Interviewer: What is the target?

Designer: A toxin from Enterobacterales, possibly just one domain of it. The binder is a nanobody. All structures and binding outcomes here are computed, not measured.

Interviewer: These are the starting sequences, each numbered sequentially rather than by an antibody scheme.

Target: MYKLSGKAVEDFRGIYDYTLGKFGEEQADRYTDSLGIFLDTLSQMPEIGQDYDAIPEVKKIAFRFHTVYYVIRVDDILIARILHQLMEPRRHW

Nanobody: QVQLVETGGGLVQPGGSLRLSCTASGFTYDYGIGTWYRQAPGKQRELVAVITDESGRTNYTDSVRGRFTISRDNTKNMVYLQMNSLKPEDTAVYYCNVDGGKSWGQGTQVTVSS

Predicted complex (target, then binder):
């Protein structure tokens, strides 16, 4: 099971809106549906990601054009951010 | 709609090897992750192996680590599971998945018996 942080919810919505504007509804639906499926699978084997050196306990993993940043918790994973791979993570999220 | 076809199962002796193949069509590789599951009679379907699309990272359940290798060929929409050193406990129907369990194929039977 995964949960989205408030900023990750905004990230997810922004991905949909950008994809909708550029490629249309079908591609936006496909990409974000695939992202949701990826996050579900990630929650089942969360150790597959690599450590994000800049922030202790945070892991990162690529999904297509984005990097998913997340934290493993006792009963779930928390998705902290979902950022485009060409964006540098800001010093504060 | 994703359509999944698993092949490569069969009857083998303990210590034997099999290579499973999964062909996915439809919304393939947009999901960014390939998986193999297995289901033994009377048991729940369990996740066996995972491979990510972009980084090629893999992970395995403990009972198969070191014996099974998941791989993929994005140019052919194929996901593979190389199974070595097979044991009777590996007997199950094996399923690939790329869509979080929304679609399932018929699976391929693997039977390991002396």
């Amino acid at each position: 099971m995964y949960k989205l942080s408030g900023k990750a919810v905004e990230d997810f919505r922004g991905i949909y809106d950008y994809t909708l504007g550029k490629f249309g509804e079908e591609q936006a639906d496909r990409y974000t549906d695939s992202l949701g499926i990826f996050l579900d699978t990630l929650s089942q084997m969360p150790e597959i990601g690599q450590d994000y050196d800049a922030i202790p306990e945070v892991k990162k993993i690529a999904f297509r054009f984005h990097t998913v940043y997340y934290v493993i918790r006792v009963d779930d994973i928390l998705i902290a951010r979902i950022l485009h791979q060409l964006m540098e993570p800001r010093r504060h999220w | 709609q994703v359509q999944l076809v698993e092949t490569g199962g069969g009857l083998v002796q303990p210590g034997g090897s099999l290579r499973l193949s999964c062909t996915a069509s439809g919304f393939t590789y947009d999901y960014g992750i390939g998986t193999w599951y297995r289901q033994a009679p009377g048991k729940q379907r369990e996740l066996v192996a995972v491979i990510t699309d972009e980084s090629g990272r893999t992970n395995y359940t403990d009972s198969v680590r070191g014996r099974f290798t998941i791989s993929r060929d994005n140019t052919k929409n194929m996901v593979y599971l190389q199974m070595n050193s097979l044991k009777p406990e590996d007997t199950a129907v094996y399923y690939c998945n790329v869509d979080g369990g929304k679609s399932w194929g018929q699976g391929t039977q693997v039977t390991v018996s002396s």

Where is the site?

Designer: It spans the target's helical residues from Arg30 to Ile48, the strand from Lys59 to Phe63, and adjoining loops. Hydrophobic Phe38, Met45 and Ile48 lie among polar and charged neighbors.

Interviewer: Does Ser55Gly/Gly101Asp/Lys102Thr retain, exceed or fall short of the starting design's binding?

Designer: It is predicted to exceed it, so all three mutations stay. In CDR3, Asp101 gains a salt bridge to target Arg64, while Thr102 packs against target Asp33, replacing lysine's salt bridge. CDR2 position 55 makes no lasting contact either way. The pose also shifts, so credit cannot be assigned.

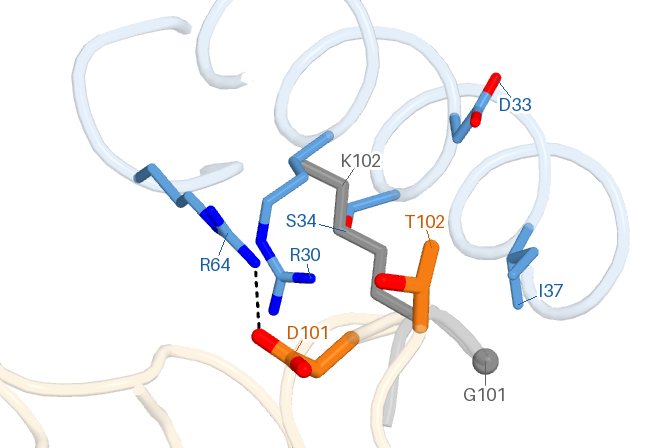
Lys102Thr and Gly101Asp near target Asp33 and Arg64, with the old binder laid onto the new pose, old side chains gray, new ones orange and target residues blue. In every panel, a dashed line is a polar contact in that particular model; the discussion ignores those that don't recur across predictions.

Interviewer: Is Ile33Asp beneficial, detrimental or neutral?

Designer: Highly detrimental, the predictions say. This CDR1 isoleucine rests on target Phe38, and with aspartate no reliable pose emerges. Burying a charge against that ring is probably costly.

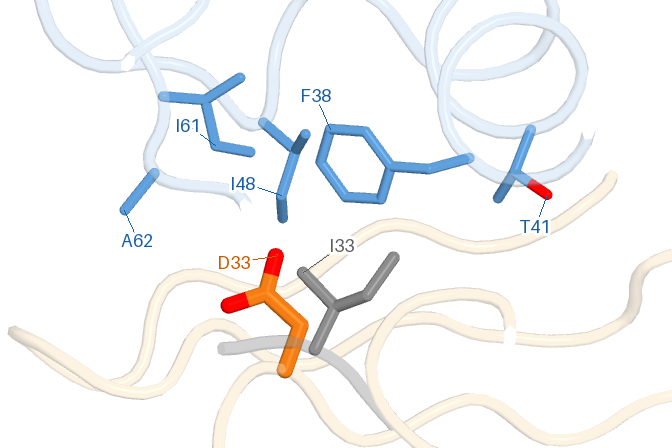
Ile33Asp with target Phe38, Thr41 and Ile48.

Interviewer: Would Asp99Tyr/Gly100Asn in CDR3 strengthen binding?

Designer: No, it is expected to weaken. Position 99 leaves target Phe63, and position 100 trades a backbone hydrogen bond to target Ser34 for packing on Ile37 and Phe38. The binder's Tyr29 and Asp101 also lose their bonds to target Arg64.

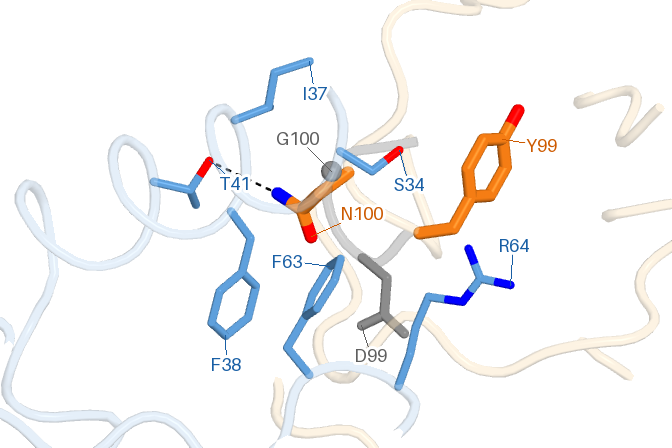
Gly100Asn and Asp99Tyr with target Ser34, Phe38 and Phe63.

Interviewer: Is Asp99His alone harmful or helpful?

Designer: Harmful, as modelled. Histidine only grazes target Phe63, where aspartate packed, and the same two bonds to target Arg64 disappear. Asp99 may help position its neighbors around that arginine.

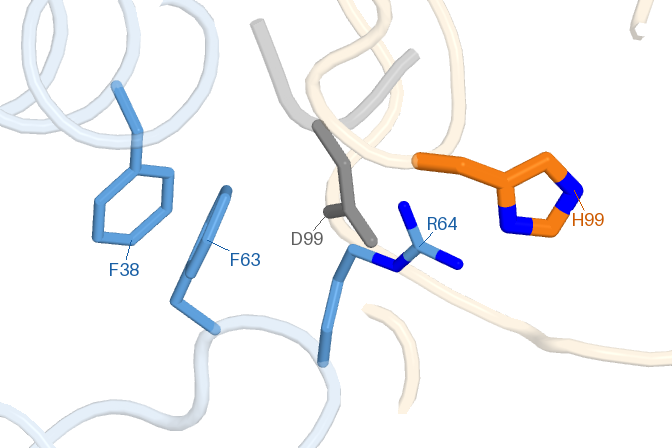
Asp99His with target Phe63 and Arg64.

Interviewer: What consequence does Ile33Val/Val50Gln/Asp99Ala/Gly100Glu have?

Designer: Predicted binding becomes much weaker, with no dependable pose. The mutations span all three CDRs. Putting polar glutamine where Val50 covers target Met45 and Ile48 is one plausible cause among several.

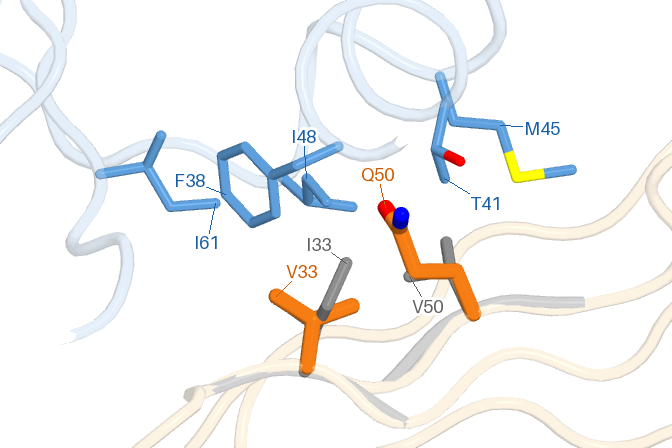
Ile33Val and Val50Gln, laid onto the earlier pose, with target Phe38, Met45 and Ile48.

Interviewer: How does Tyr29Gln in CDR1 compare with the best design so far?

Designer: It roughly retains the predicted binding, and is not adopted. Glutamine keeps tyrosine's contact with target Phe65 but loses its packing and hydrogen bond with Arg64, so those seem dispensable.

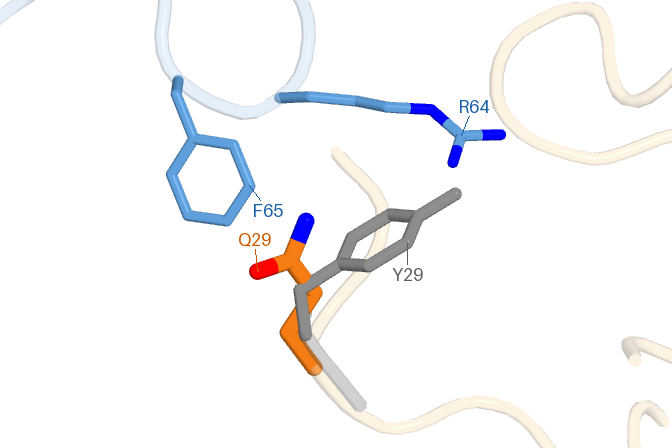
Tyr29Gln with target Arg64 and Phe65.

Interviewer: Which label fits Arg57Ala in CDR2?

Designer: Detrimental, by prediction. Alanine still touches target Ile48 but cannot replace arginine's hydrogen bond to that residue's backbone, which probably explains the loss.

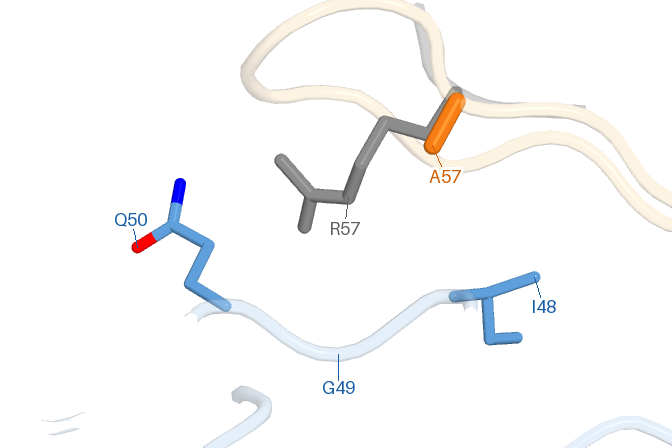
Arg57Ala with target Ile48, Gly49 and Gln50.

Interviewer: With Asp99Leu/Ser103Lys in CDR3, would binding get stronger?

Designer: No, computed binding weakens. Position 99 moves from target Phe63 to Phe38, and position 103 loses its hydrogen bond to target Arg30, where lysine would bring a like charge. The binder's Asp101 salt bridge breaks again.

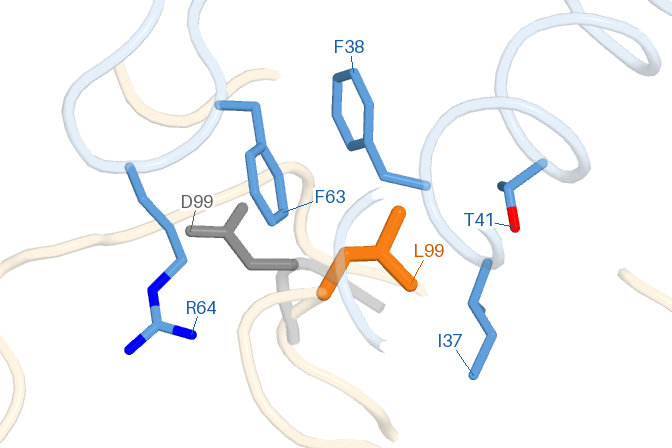
Asp99Leu with target Phe38, Phe63 and Arg64.

Interviewer: Does Asp30Thr/Ile33Leu in CDR1 harm or help?

Designer: It is predicted to help, and both mutations carry forward. Position 30 has no stable contact before or after, and leucine packs on target Phe38 as isoleucine did. Leucine may fit better, but the contacts don't explain the gain.

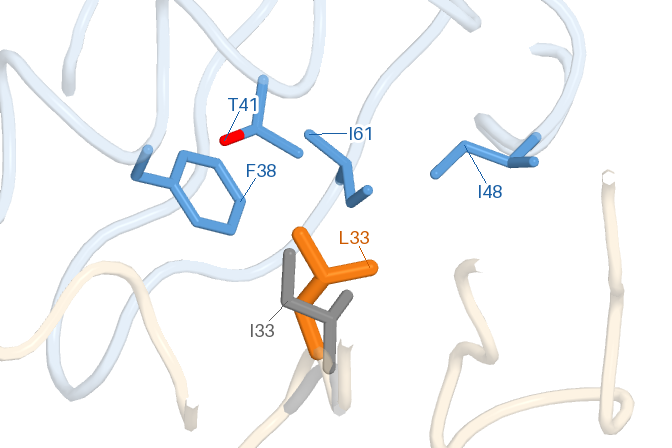
Ile33Leu with target Phe38 and Thr41.

Interviewer: What does Gly32Asn in CDR1 do?

Designer: Predicted binding becomes much stronger, making this the best design so far. Glycine had no steady contact, whereas asparagine packs on target Ala62 and hydrogen-bonds to its backbone. The binder's Leu33 also reaches target Thr41. A short amide seems well suited to this strand's available backbone.

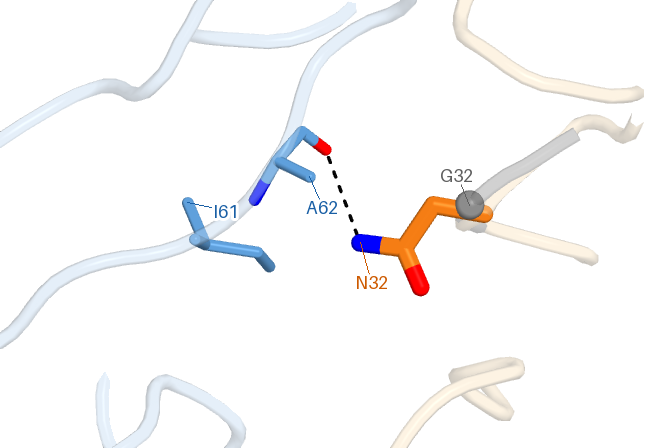
Gly32Asn with target Ile61 and Ala62.

Interviewer: Does the reversion Asp101Gly match the best design so far?

Designer: It falls short in the predictions. The salt bridge to target Arg64 goes, and glycine merely brushes target Ser34 and Ile37. This single mutation suggests the charge pair contributes.

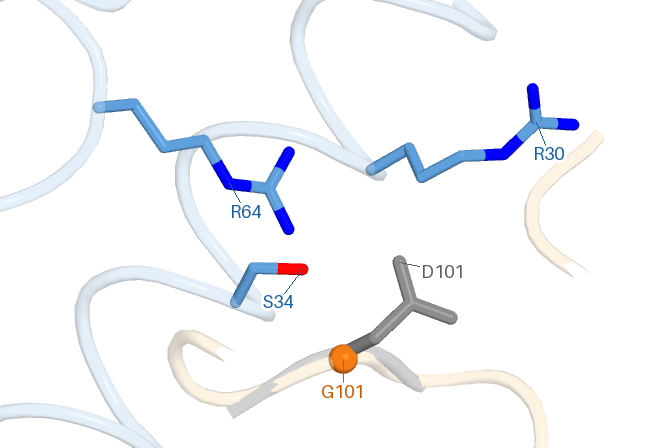
Asp101Gly with target Ser34 and Arg64.

Interviewer: How would you label Leu33Ala/Asn59Phe/Asp101Trp?

Designer: Strongly detrimental, as computed. Ala33 hardly reaches target Phe38, and Trp101 swaps the salt bridge for packing on target Arg30. In CDR2, Phe59 adds packing but gives up asparagine's hydrogen bond to target Glu47. Any of these could contribute.

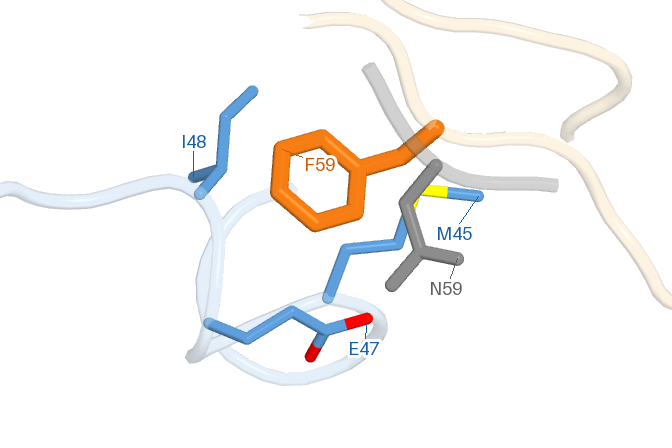
Asn59Phe with target Met45, Glu47 and Ile48.

Interviewer: Would Thr58Val/Asp99Trp/Asp101Glu tighten binding?

Designer: No, it is expected to weaken greatly. CDR2 position 58 only skims target Ile48 either way. Trp99 packs widely, including on target Phe38 and Ile61, but Glu101 makes no salt bridge and the binder's Asn32 loses its hydrogen bond. The bulky ring may displace its neighbors.

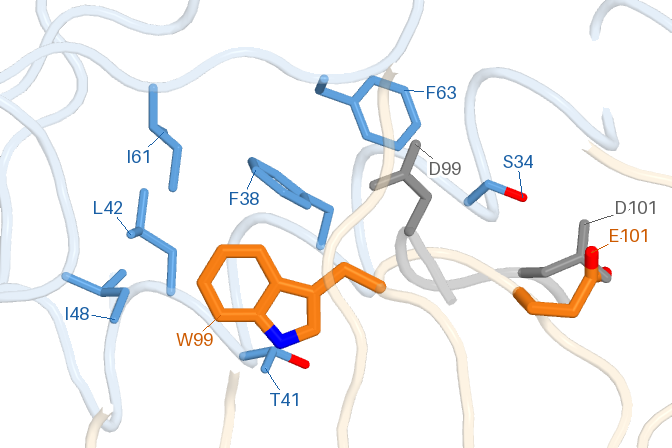
Asp99Trp and Asp101Glu with target Phe38, Thr41 and Ile61.

Interviewer: Is Leu33Phe/Asp99Thr/Gly100Asp harmful or helpful?

Designer: Very harmful, the model indicates. Phe33 touches more hydrophobic surface, Thr99 has no steady partner, and Asp100 bonds to target Ser34, as glycine's backbone did. The pose shifts, pulling framework Tyr37 and Leu47 off target Thr41, perhaps through crowding.

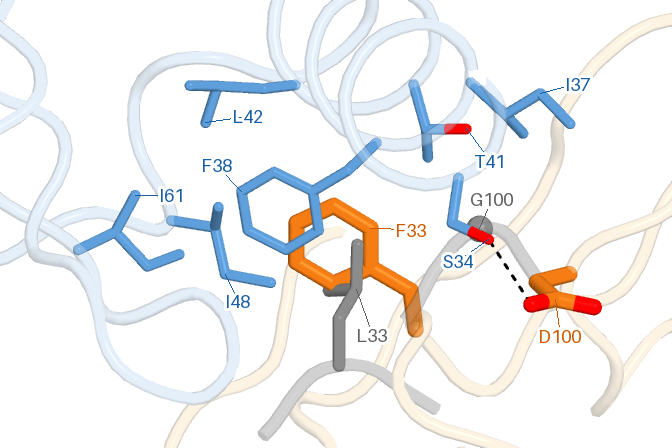
Leu33Phe and Gly100Asp with target Ser34, Phe38 and Thr41.

Interviewer: What follows from Thr28Asp/Tyr31Phe/Gly55Asn/Arg57Lys?

Designer: Modelled binding becomes stronger, and all four are kept. The two CDR1 positions stay without firm contacts. Unlike glycine, Asn55 bonds to the target's Ile48 backbone. Lys57 keeps arginine's packing and adds backbone bonds to target Glu47 and Gly49, despite nearing positive Lys59. The binder's Glu54 also gains a bond to the target's Ala62 backbone. This network likely helps, though no mutation is isolated.

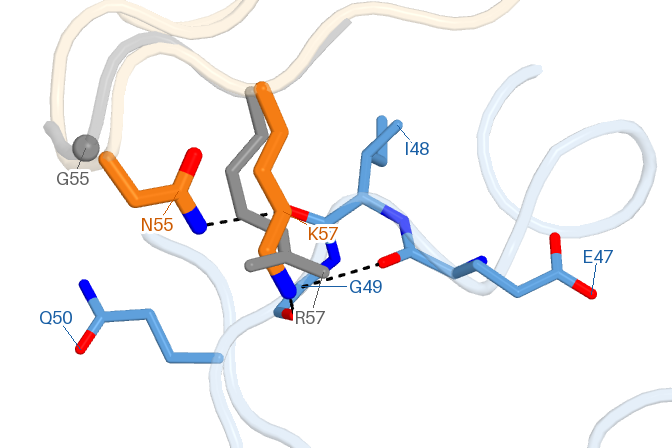
Arg57Lys and Gly55Asn with target Glu47, Ile48, Gly49 and Gln50.

Interviewer: Does Tyr29Asp/Asn32Tyr/Glu54Tyr/Ser103Trp exceed, retain or fall short of that binding?

Designer: It is predicted to fall far short. Position 29 leaves target Arg64, and Trp103 only grazes target Arg30. Both new tyrosines forfeit hydrogen bonds to the target's Ala62 backbone, a likely cost, although Tyr54 bonds to target Ile48 and Gln50 instead. The binder's Asn55 also loses its contacts.

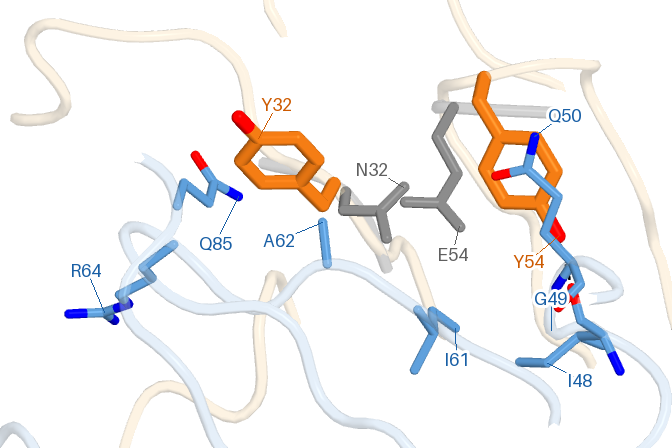
Glu54Tyr and Asn32Tyr with target Ile48, Gln50 and Ala62.

Interviewer: Beneficial, detrimental or neutral: Asn32Gly/Leu33Thr/Thr102Asn?

Designer: Markedly detrimental, by prediction. Gly32 loses the bond to target Ala62, and Thr33 keeps target Phe38 but loses Thr41. Position 102 moves from target Asp33 to Ser34 and Ile37. Undoing Gly32Asn probably accounts for part of the drop.

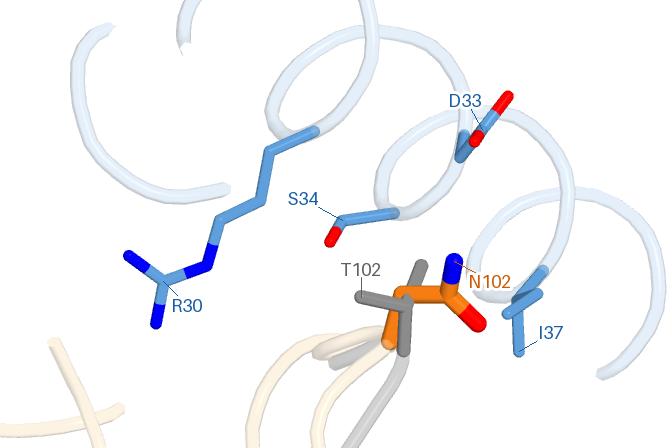
Thr102Asn with target Asp33, Ser34 and Ile37.

Interviewer: Would binding get stronger with Leu33His/Thr52Asn/Gly100Ala/Thr102Ile?

Designer: No, it is computed to be much weaker. His33 bonds to the target's Ala62 backbone while the binder's Asn32 loses that bond. In CDR2, Asn52 replaces packing on target Ile48 with a backbone bond. Ala100 and Ile102 add helix contacts. Polar groups at 33 and 52 may suit their hydrophobic surroundings poorly.

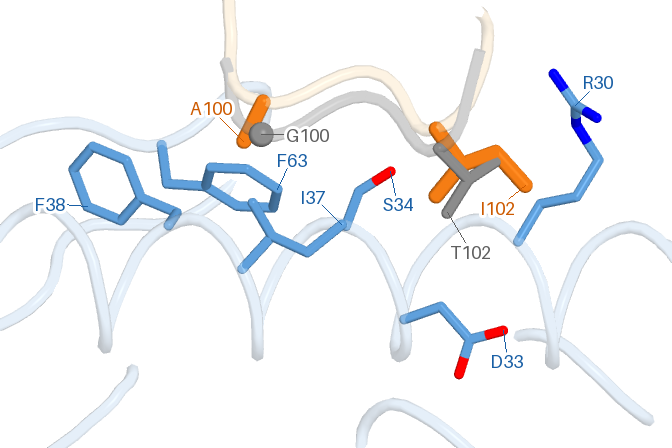
Gly100Ala and Thr102Ile with target Asp33, Ser34 and Phe38.

Interviewer: Which design is best overall?

Designer: The variant that adds Thr28Asp/Tyr31Phe/Gly55Asn/Arg57Lys to the earlier retained mutations. It has a confidently modelled interface and is predicted to bind far better than the start.

Its sequence: QVQLVETGGGLVQPGGSLRLSCTASGFDYTFNLGTWYRQAPGKQRELVAVITDENGKTNYTDSVRGRFTISRDNTKNMVYLQMNSLKPEDTAVYYCNVDGDTSWGQGTQVTVSS

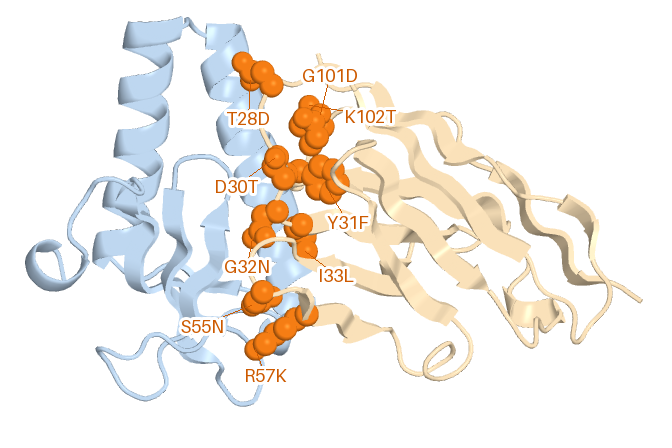
The final complex, target pale blue and binder pale orange, with side chains that differ from the start as orange spheres.

Interviewer: What does this target want from a binder?

Designer: The predictions favor a medium aliphatic side chain at binder position 33 against target Phe38, with Leu47 and Val50 covering target Met45. Around them, they favor hydrogen bonds to the target's backbone: Asn32 and Glu54 to Ala62, and Asn55 and Lys57 around Ile48. Asn32 has the clearest support.

In the binder's CDR3, they favor keeping Asp99, Gly100 and Asp101, although the Asp101 salt bridge is not among the final model's contacts. They argue against a charge at 33, against stripping the hydrogen-bonding side chain from 57, and against bulk added merely for contact, since variants with more packing often fare worse when polar bonds are lost.